Recognition of a DUF952 protein by a helical minibinder

The target is a DUF952 domain-containing protein from a Chloroflexia bacterium. Its site, formed mostly by loops and helices, comprises a cluster of histidines and aromatic residues, an adjoining hydrophobic patch, and loops rich in aspartate.

Target sequence: MHCQTPDQSREQNITYHLVPEQIWSERGQRAEYVPEAFDAHGFIHCTNGLEPLVDVANMFYRADDRDYIVLVLNLALVHSEVRYDDPDQKFPHIYGALSTSAVIGRLTARRKDDGTFMGFASRA

Starting minibinder, 84 residues: MYREFIYYAYEAALNALPYMERVGDPDAPEMRQLFEQLKSILEELKRDPSRAEELYRRASRVMRRVEVLSERLNRKRAERRRAA

Folding the sequences together gives this model.
Amino acid sequence: MHCQTPDQSREQNITYHLVPEQIWSERGQRAEYVPEAFDAHGFIHCTNGLEPLVDVANMFYRADDRDYIVLVLNLALVHSEVRYDDPDQKFPHIYGALSTSAVIGRLTARRKDDGTFMGFASRA
Amino acid sequence: MYREFIYYAYEAALNALPYMERVGDPDAPEMRQLFEQLKSILEELKRDPSRAEELYRRASRVMRRVEVLSERLNRKRAERRRAA
Repeated sequence: MHCQTPDQSREQNITYHLVPEQIWSERGQRAEYVPEAFDAHGFIHCTNGLEPLVDVANMFYRADDRDYIVLVLNLALVHSEVRYDDPDQKFPHIYGALSTSAVIGRLTARRKDDGTFMGFASRA
Repeated sequence: MYREFIYYAYEAALNALPYMERVGDPDAPEMRQLFEQLKSILEELKRDPSRAEELYRRASRVMRRVEVLSERLNRKRAERRRAA
């Protein structure tokens, strides 16, 4: 993984989307993806940074025992409008379906028996 | 309070309800009511941002109750995993 350096555009384009693996797989071979909450919100919910994402997962998703994955997204490859509706710019919202070409990686969730998220990592 | 946490609490309720209703969880009717309240709060925030302080106070109370029910659900699921 390239370390963020003076050219901040490379690292600042990366965001993360938490989704149950089954939901991601149910798209089949389609070139576009929407999450379960898309009809209600009108956007795809993302978090800048893996450490904040672990906090989000533990605050809100511990009771959901589905197998979660994280989509690693390059926002420069997202064709739908991206907005930060929050003042801290931690949570990009993608207003439209996500082209799978913007997905540049996938991480799996590590969890304890009580549902606690321990982190996200590539499969070995 | 981050506005974003309201969205996440809404999603937590949305994600839990199908399972809770399918298995007849006694907390399911209350979780549904909380989900509808969060939905209404999010819609009102879009419509009238000047009410944000009031709506955030209501959301805080609703979110705390979603958390309680989610913790109870998590404990029930952990017990099932242990028994298997």

In the starting complex, binder helix 1 lies against target histidines H41, H45 and H93 and the patch formed by target V56, M59, F60 and Y61. Binder helix 3 meets the target loops around R62, D65 and D113. All structures and binding effects described here are computed, and none is measured. Each step alters the parent, meaning the best design so far, and only a variant predicted to improve on it takes its place.

Step 1. Relative to the parent, Y7->S is predicted to disfavor complex formation. The binder's Y7, on helix 1, rests against target H41, F43 and H93. Serine keeps a hydroxyl but is too short to span those three rings, so lost aromatic packing is the likely cost. The variant has no reliable bound model against which to check this.

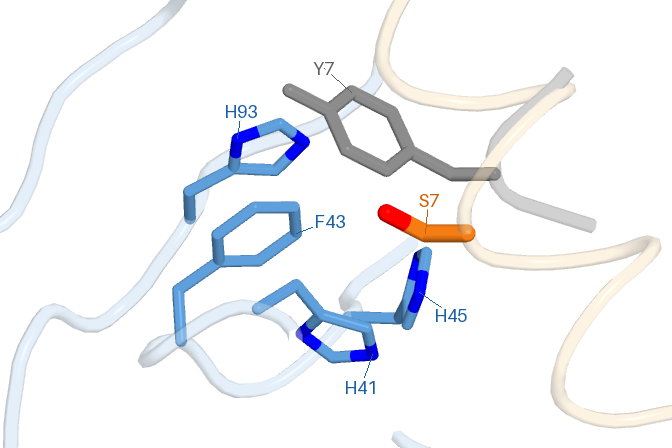
Y7->S beside target H41, F43, H45 and H93, with the old side chain in gray, the new one in orange and target residues in blue. The close-ups each come from a single predicted structure, whose polar contacts are dashed; the text counts only contacts that most of the models share.

Step 2. The substitution is Y8->M, and the computed verdict is destabilizing for binding. Binder Y8 contacts target H45, V56, F60, Y61 and F91 and hydrogen bonds to target T47. Methionine cannot be placed with confidence. It offers hydrophobic surface but no side-chain donor, which suggests that nonpolar bulk alone does not satisfy this pocket.

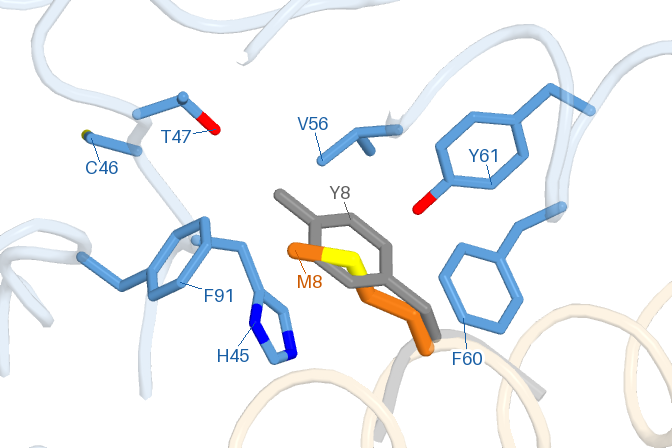
Y8->M among target H45, T47, V56, F60, Y61 and F91.

Step 3. The E11->G mutant is expected to bind far less avidly than the parent. From helix 1, binder E11 hydrogen bonds to target H41, H45 and Y61 and lies against target A37. Glycine has no side chain to make these bonds and may also loosen the helix. No dependable complex emerges, so the two effects cannot be separated.

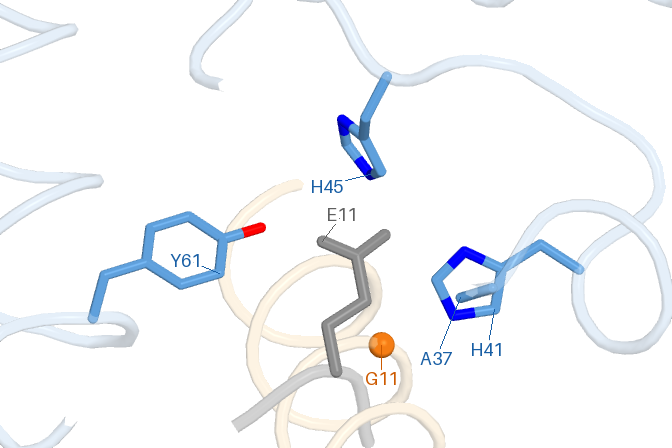
E11->G with target A37, H41, H45 and Y61.

Step 4. Compared with the parent, E4->R strongly disfavors the modelled complex. Binder E4, near the start of helix 1, hydrogen bonds to target H45 and H93 and touches target F91. Arginine replaces an acceptor with a longer, positively charged donor, plausibly a poor partner for this histidine pair, although the variant's bound arrangement is uncertain.

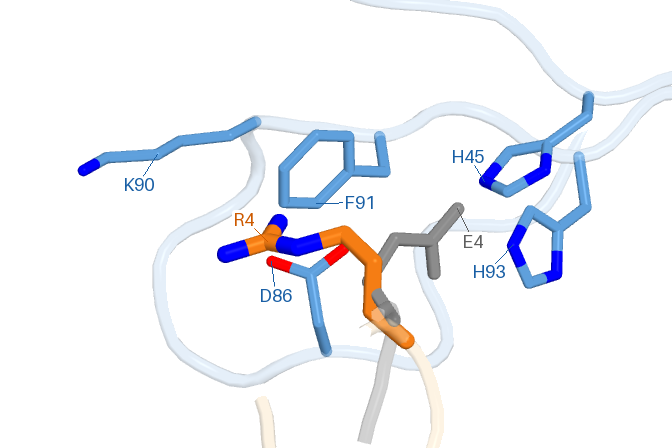
E4->R laid onto the parent's pose, with target H45, D86, K90, F91 and H93.

Step 5. For E11->K, the predicted verdict is strongly destabilizing for binding. Lysine is long and well suited to a helix, but its ammonium group cannot accept hydrogen bonds as glutamate can from target H41, H45 and Y61. Its own contacts are unresolved. Read with step 3, the result suggests that length and helical preference cannot replace the carboxylate.

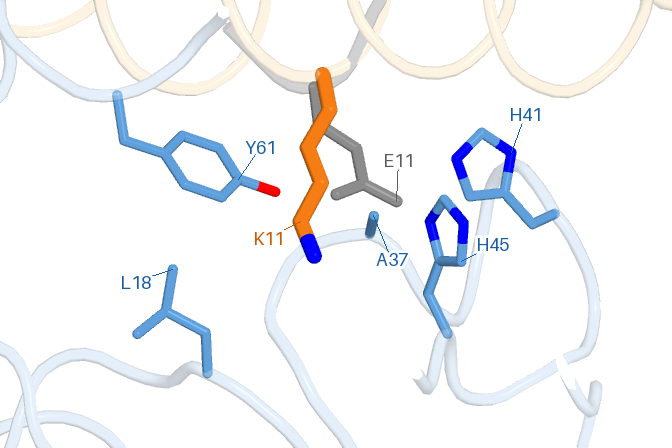
E11->K superimposed on the parent's pose, with target A37, H41, H45 and Y61.

Step 6. The mutant combining F5->N, Y8->H and A9->H is predicted to bind far less avidly than the parent. All three original binder residues touch target F60, with F5 also covering target M59 and Y8 bonding to target T47. More polar replacements probably spoil this hydrophobic face of helix 1. No trustworthy structure results, and the loss cannot be assigned to any one substitution.

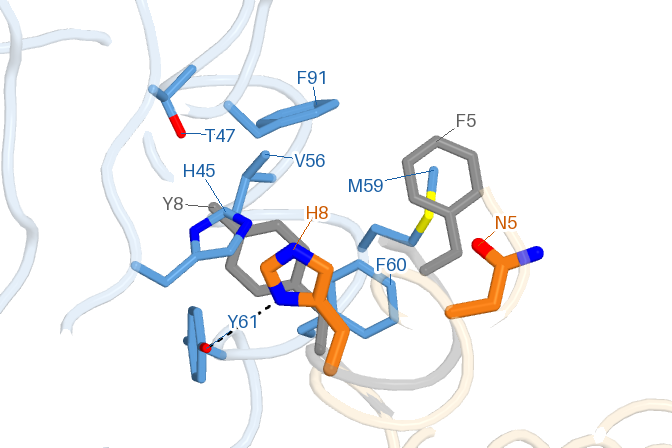
Y8->H and F5->N with target H45, T47, V56, M59, F60, Y61 and F91.

Step 7. Relative to the parent, A9->R, E11->D and L73->N together are computed to disfavor association. Arginine brings bulk and charge to a position facing target F60, while aspartate shortens the reach toward target H41, H45 and Y61. On helix 3, asparagine replaces a nonpolar neighbor of target A63. Any of these could contribute, and the new contacts remain uncertain.

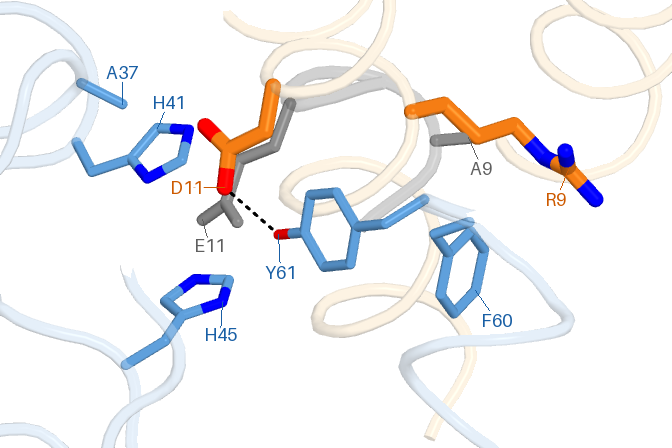
E11->D and A9->R near target A37, H41, H45, F60 and Y61.

Step 8. The substitution F5->E is judged by the calculation to be strongly destabilizing for binding. The binder's phenyl ring ordinarily covers target M59 and F60. A carboxylate there would have to shed water without gaining a polar partner, a likely penalty, though no bound geometry is established for the variant.

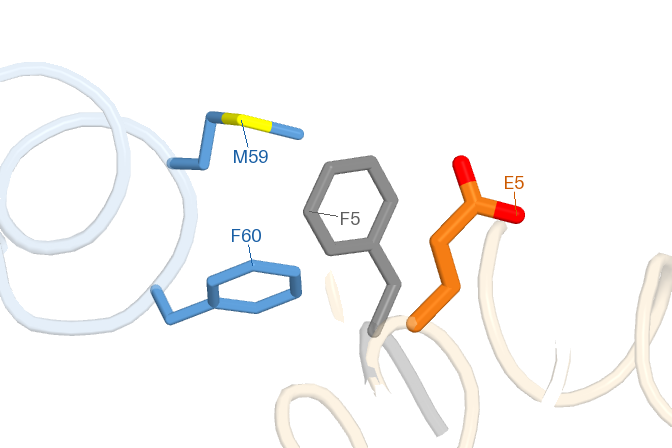
F5->E laid onto the parent's pose, with target M59 and F60.

Step 9. The E4->F mutant is expected to bind much less avidly than the parent. A ring might seem suited to target H45, F91 and H93, but phenylalanine cannot reproduce glutamate's hydrogen bonds to the histidines. The complex is poorly defined, as with arginine, and both results point to a preference for an acceptor of modest size.

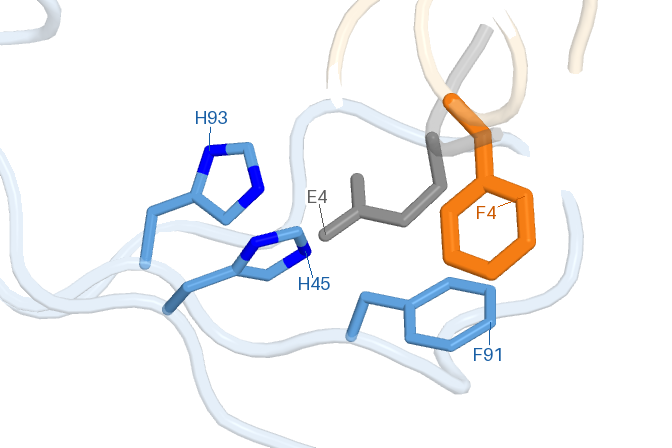
E4->F superimposed on the parent's pose, with target H45, F91 and H93.

Step 10. Against the parent, F5->L is predicted to disfavor complex formation. Leucine remains in contact with target F60 but gives up target M59. The penalty is milder than for glutamate, suggesting that hydrophobicity meets part of the requirement and the broad phenyl ring, which bridges both residues, supplies the rest.

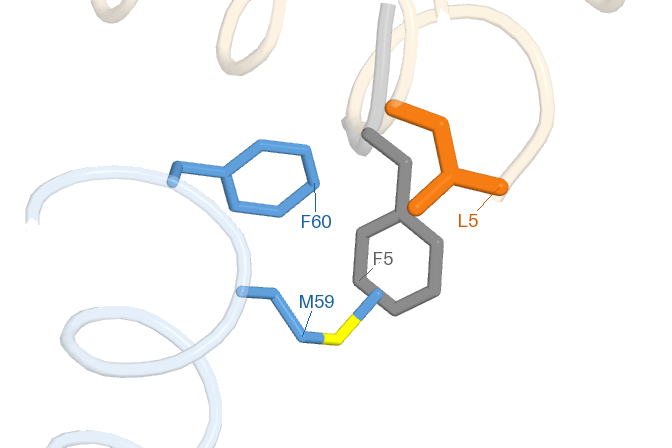
F5->L against target M59 and F60.

Step 11. For L14->T, the computed verdict is destabilizing for binding. Binder L14, farther along helix 1, leans on target A37. Threonine is shorter, more polar and less favorable in a helix, so either packing or helical structure may suffer. The variant's placement is too uncertain to decide, and the starting design remains the parent.

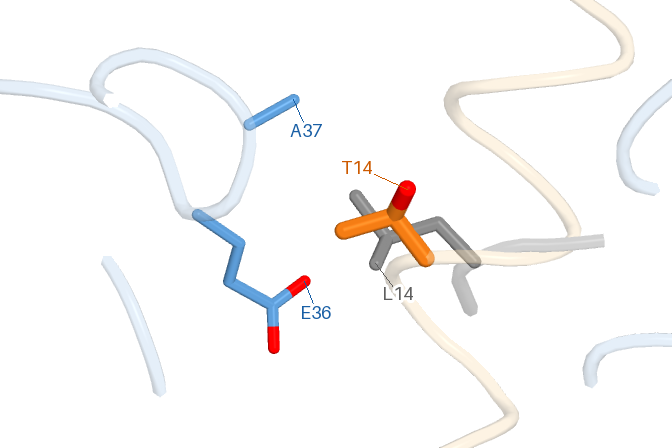
L14->T beside target E36 and A37.

Step 12. The E11->W mutant is predicted to bind less avidly than the parent. The carboxylate that bonds to target H41, H45 and Y61 is again removed, yet the loss is smaller than with glycine or lysine. The indole may recover some packing among those rings, but no reliable structure supports the idea.

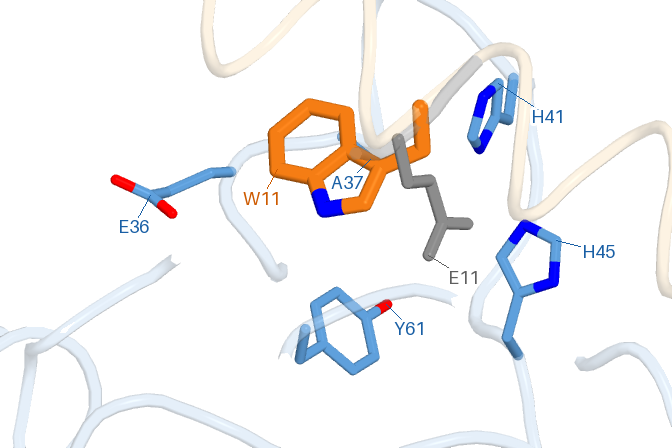
E11->W with target E36, A37, H41, H45 and Y61.

Step 13. Relative to the parent, Y10->H is predicted to favor complex formation strongly. On helix 1, tyrosine's packing against target A40 and H41 gives way to a hydrogen bond with H41, which loses its contacts with binder E11. Target D86 also gains contact with binder Y2 and hydrogen bonds to the backbone of binder R3 and E4. The smaller ring may let the helix settle with its exposed N-terminal amides near that aspartate. Y10->H is carried forward.

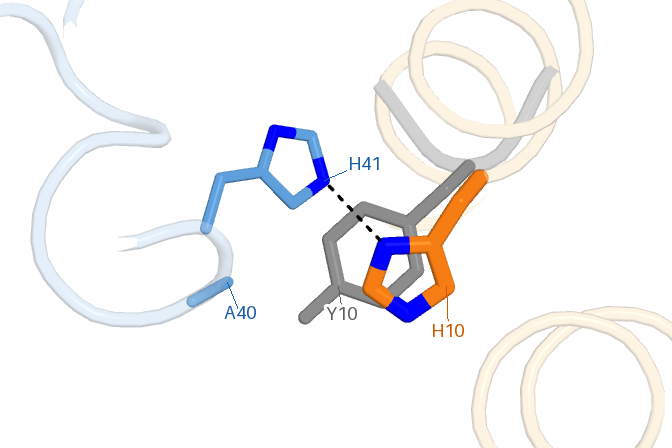
Y10->H beside target A40 and H41.

Step 14. The substitution is R81->N, and the predicted verdict is destabilizing for binding. Near the end of helix 3, binder R81 forms a salt bridge with target D65. The short, neutral asparagine loses it and only grazes target D113. Reach and positive charge both appear useful beside these acidic loops, and arginine is retained.

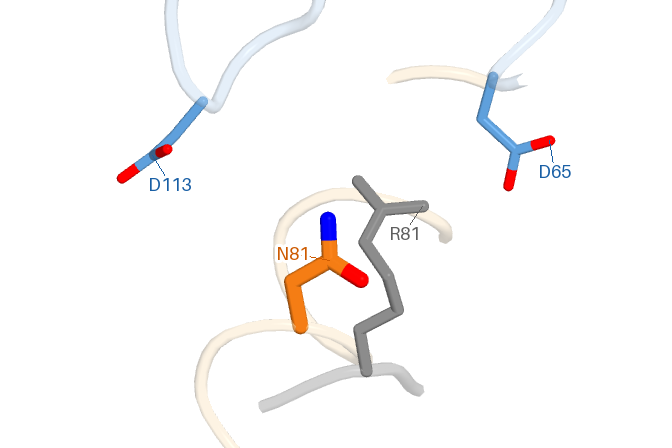
R81->N with target D65 and D113.

Step 15. The mutant carrying E4->I, Y8->L and L14->Q is expected to bind less avidly than the parent. Isoleucine fits against target F43, H45, F91 and H93 but forfeits the hydrogen bonds to the histidines. Leucine keeps target H45 and F60 while losing V56, Y61 and the bond to T47. Glutamine exchanges faint contacts with target A37 and A40 for one with E36. Binder R3 also trades its backbone bond to target D86 for a salt bridge with target D85. The lost hydrogen bonds are a plausible cause, but no substitution is isolated, and none is kept.

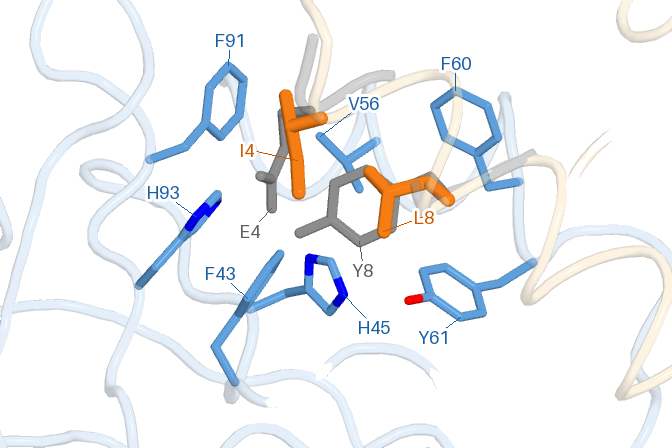
E4->I and Y8->L among target F43, H45, V56, F60, Y61, F91 and H93.

Step 16. Compared with the parent, Y8->R favors the modelled complex. Arginine preserves the contacts with target H45, V56, F60 and Y61 and the bond to T47, and it adds a hydrogen bond to Y61. Its aliphatic stem apparently stands in for the ring, while its tip supplies donors that methionine and leucine lack. Elsewhere, binder R3 gains packing against target D85 and D86, and binder E4 loses packing against target H93. Y8->R joins the parent.

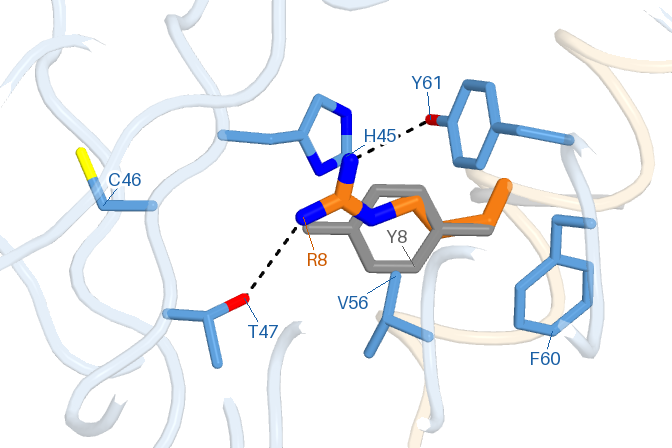
Y8->R among target H45, C46, T47, V56, F60 and Y61.

Step 17. For R3->K, A12->G and Y19->A together, the computed verdict is stabilizing for binding. Lysine holds no lasting contact where arginine meets target D85 and D86, and binder Y2 releases target D86, P87 and D88. Farther along helix 1, glycine brushes target Y61 as well as F60, and the new alanine skims target D65, whereas the tyrosine has no steady partner. Binder N15 now touches target D64 and hydrogen bonds to target Y68, while binder A16 meets target A63. Smaller side chains may let this stretch approach more closely, but the credit cannot be divided. All three substitutions are carried forward.

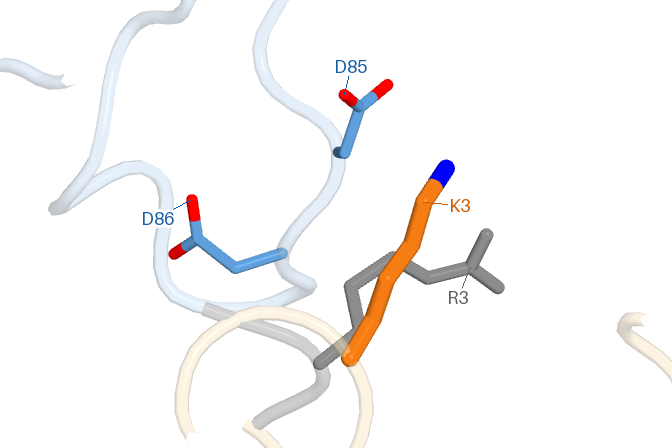
R3->K beside target D85 and D86.

Step 18. The E71->D mutant is predicted to bind about as avidly as the parent. On helix 3, glutamate makes only marginal contact with target R62, whereas aspartate forms a salt bridge with it. The contacts do not explain the absence of a gain, although ion pairs often barely repay the cost of shedding water. The parent is unchanged.

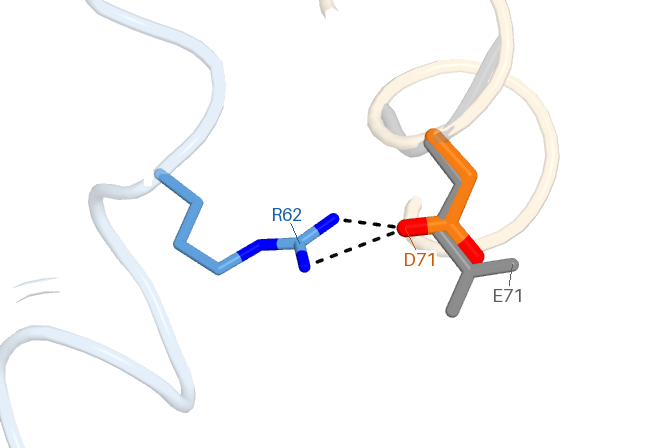
E71->D beside target R62.

The best design is the product of step 17. It carries R3->K, Y8->R, Y10->H, A12->G and Y19->A, has a confidently modelled interface, and is predicted to bind far better than the starting design.

Final sequence: MYKEFIYRAHEGALNALPAMERVGDPDAPEMRQLFEQLKSILEELKRDPSRAEELYRRASRVMRRVEVLSERLNRKRAERRRAA

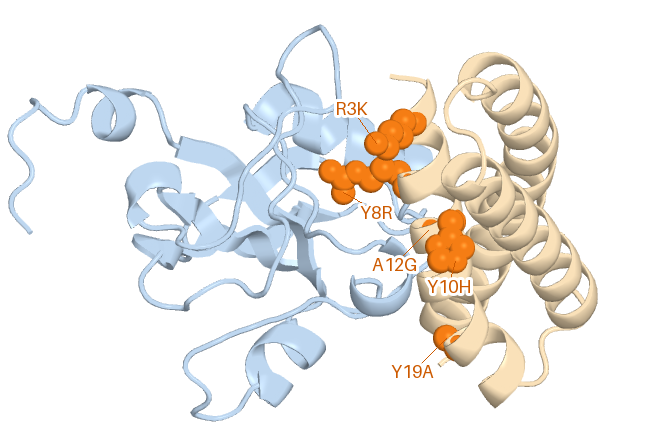
The whole final complex, with the target in pale blue, the binder in pale orange and side chains that differ from the start as orange spheres.

The predictions favor a binder whose helix 1 combines packing with well-placed hydrogen bonds. Binder position 4 prefers glutamate, directed at target H45 and H93. Position 11 also prefers glutamate, which in the final complex bonds to target Y61. Histidine at position 10, bonded to target H41, gives the largest predicted gain. Position 8 is best served by a long side chain with a donor at its tip, arginine more than tyrosine, which crosses the hydrophobic patch to reach target T47.

Around these polar contacts, the predictions favor phenylalanine at binder position 5 over target M59 and F60, tyrosine at 7 against target H41 and F43, and leucine at 14 beside target A37. Small residues at 12 and 19 with lysine at 3 are supported only as a set. On helix 3, arginine at 81 suits the acidic loops: in the final model it pairs with target D113, while binder R77 pairs with target D65. Either acidic residue serves at position 71.

The changes to avoid, on these predictions, are replacing the glutamates at binder positions 4 and 11, putting a negative charge at 5, shrinking the aromatic side chains at 5 or 7, leaving 8 without a donor, and substituting short polar residues at 14 or 81.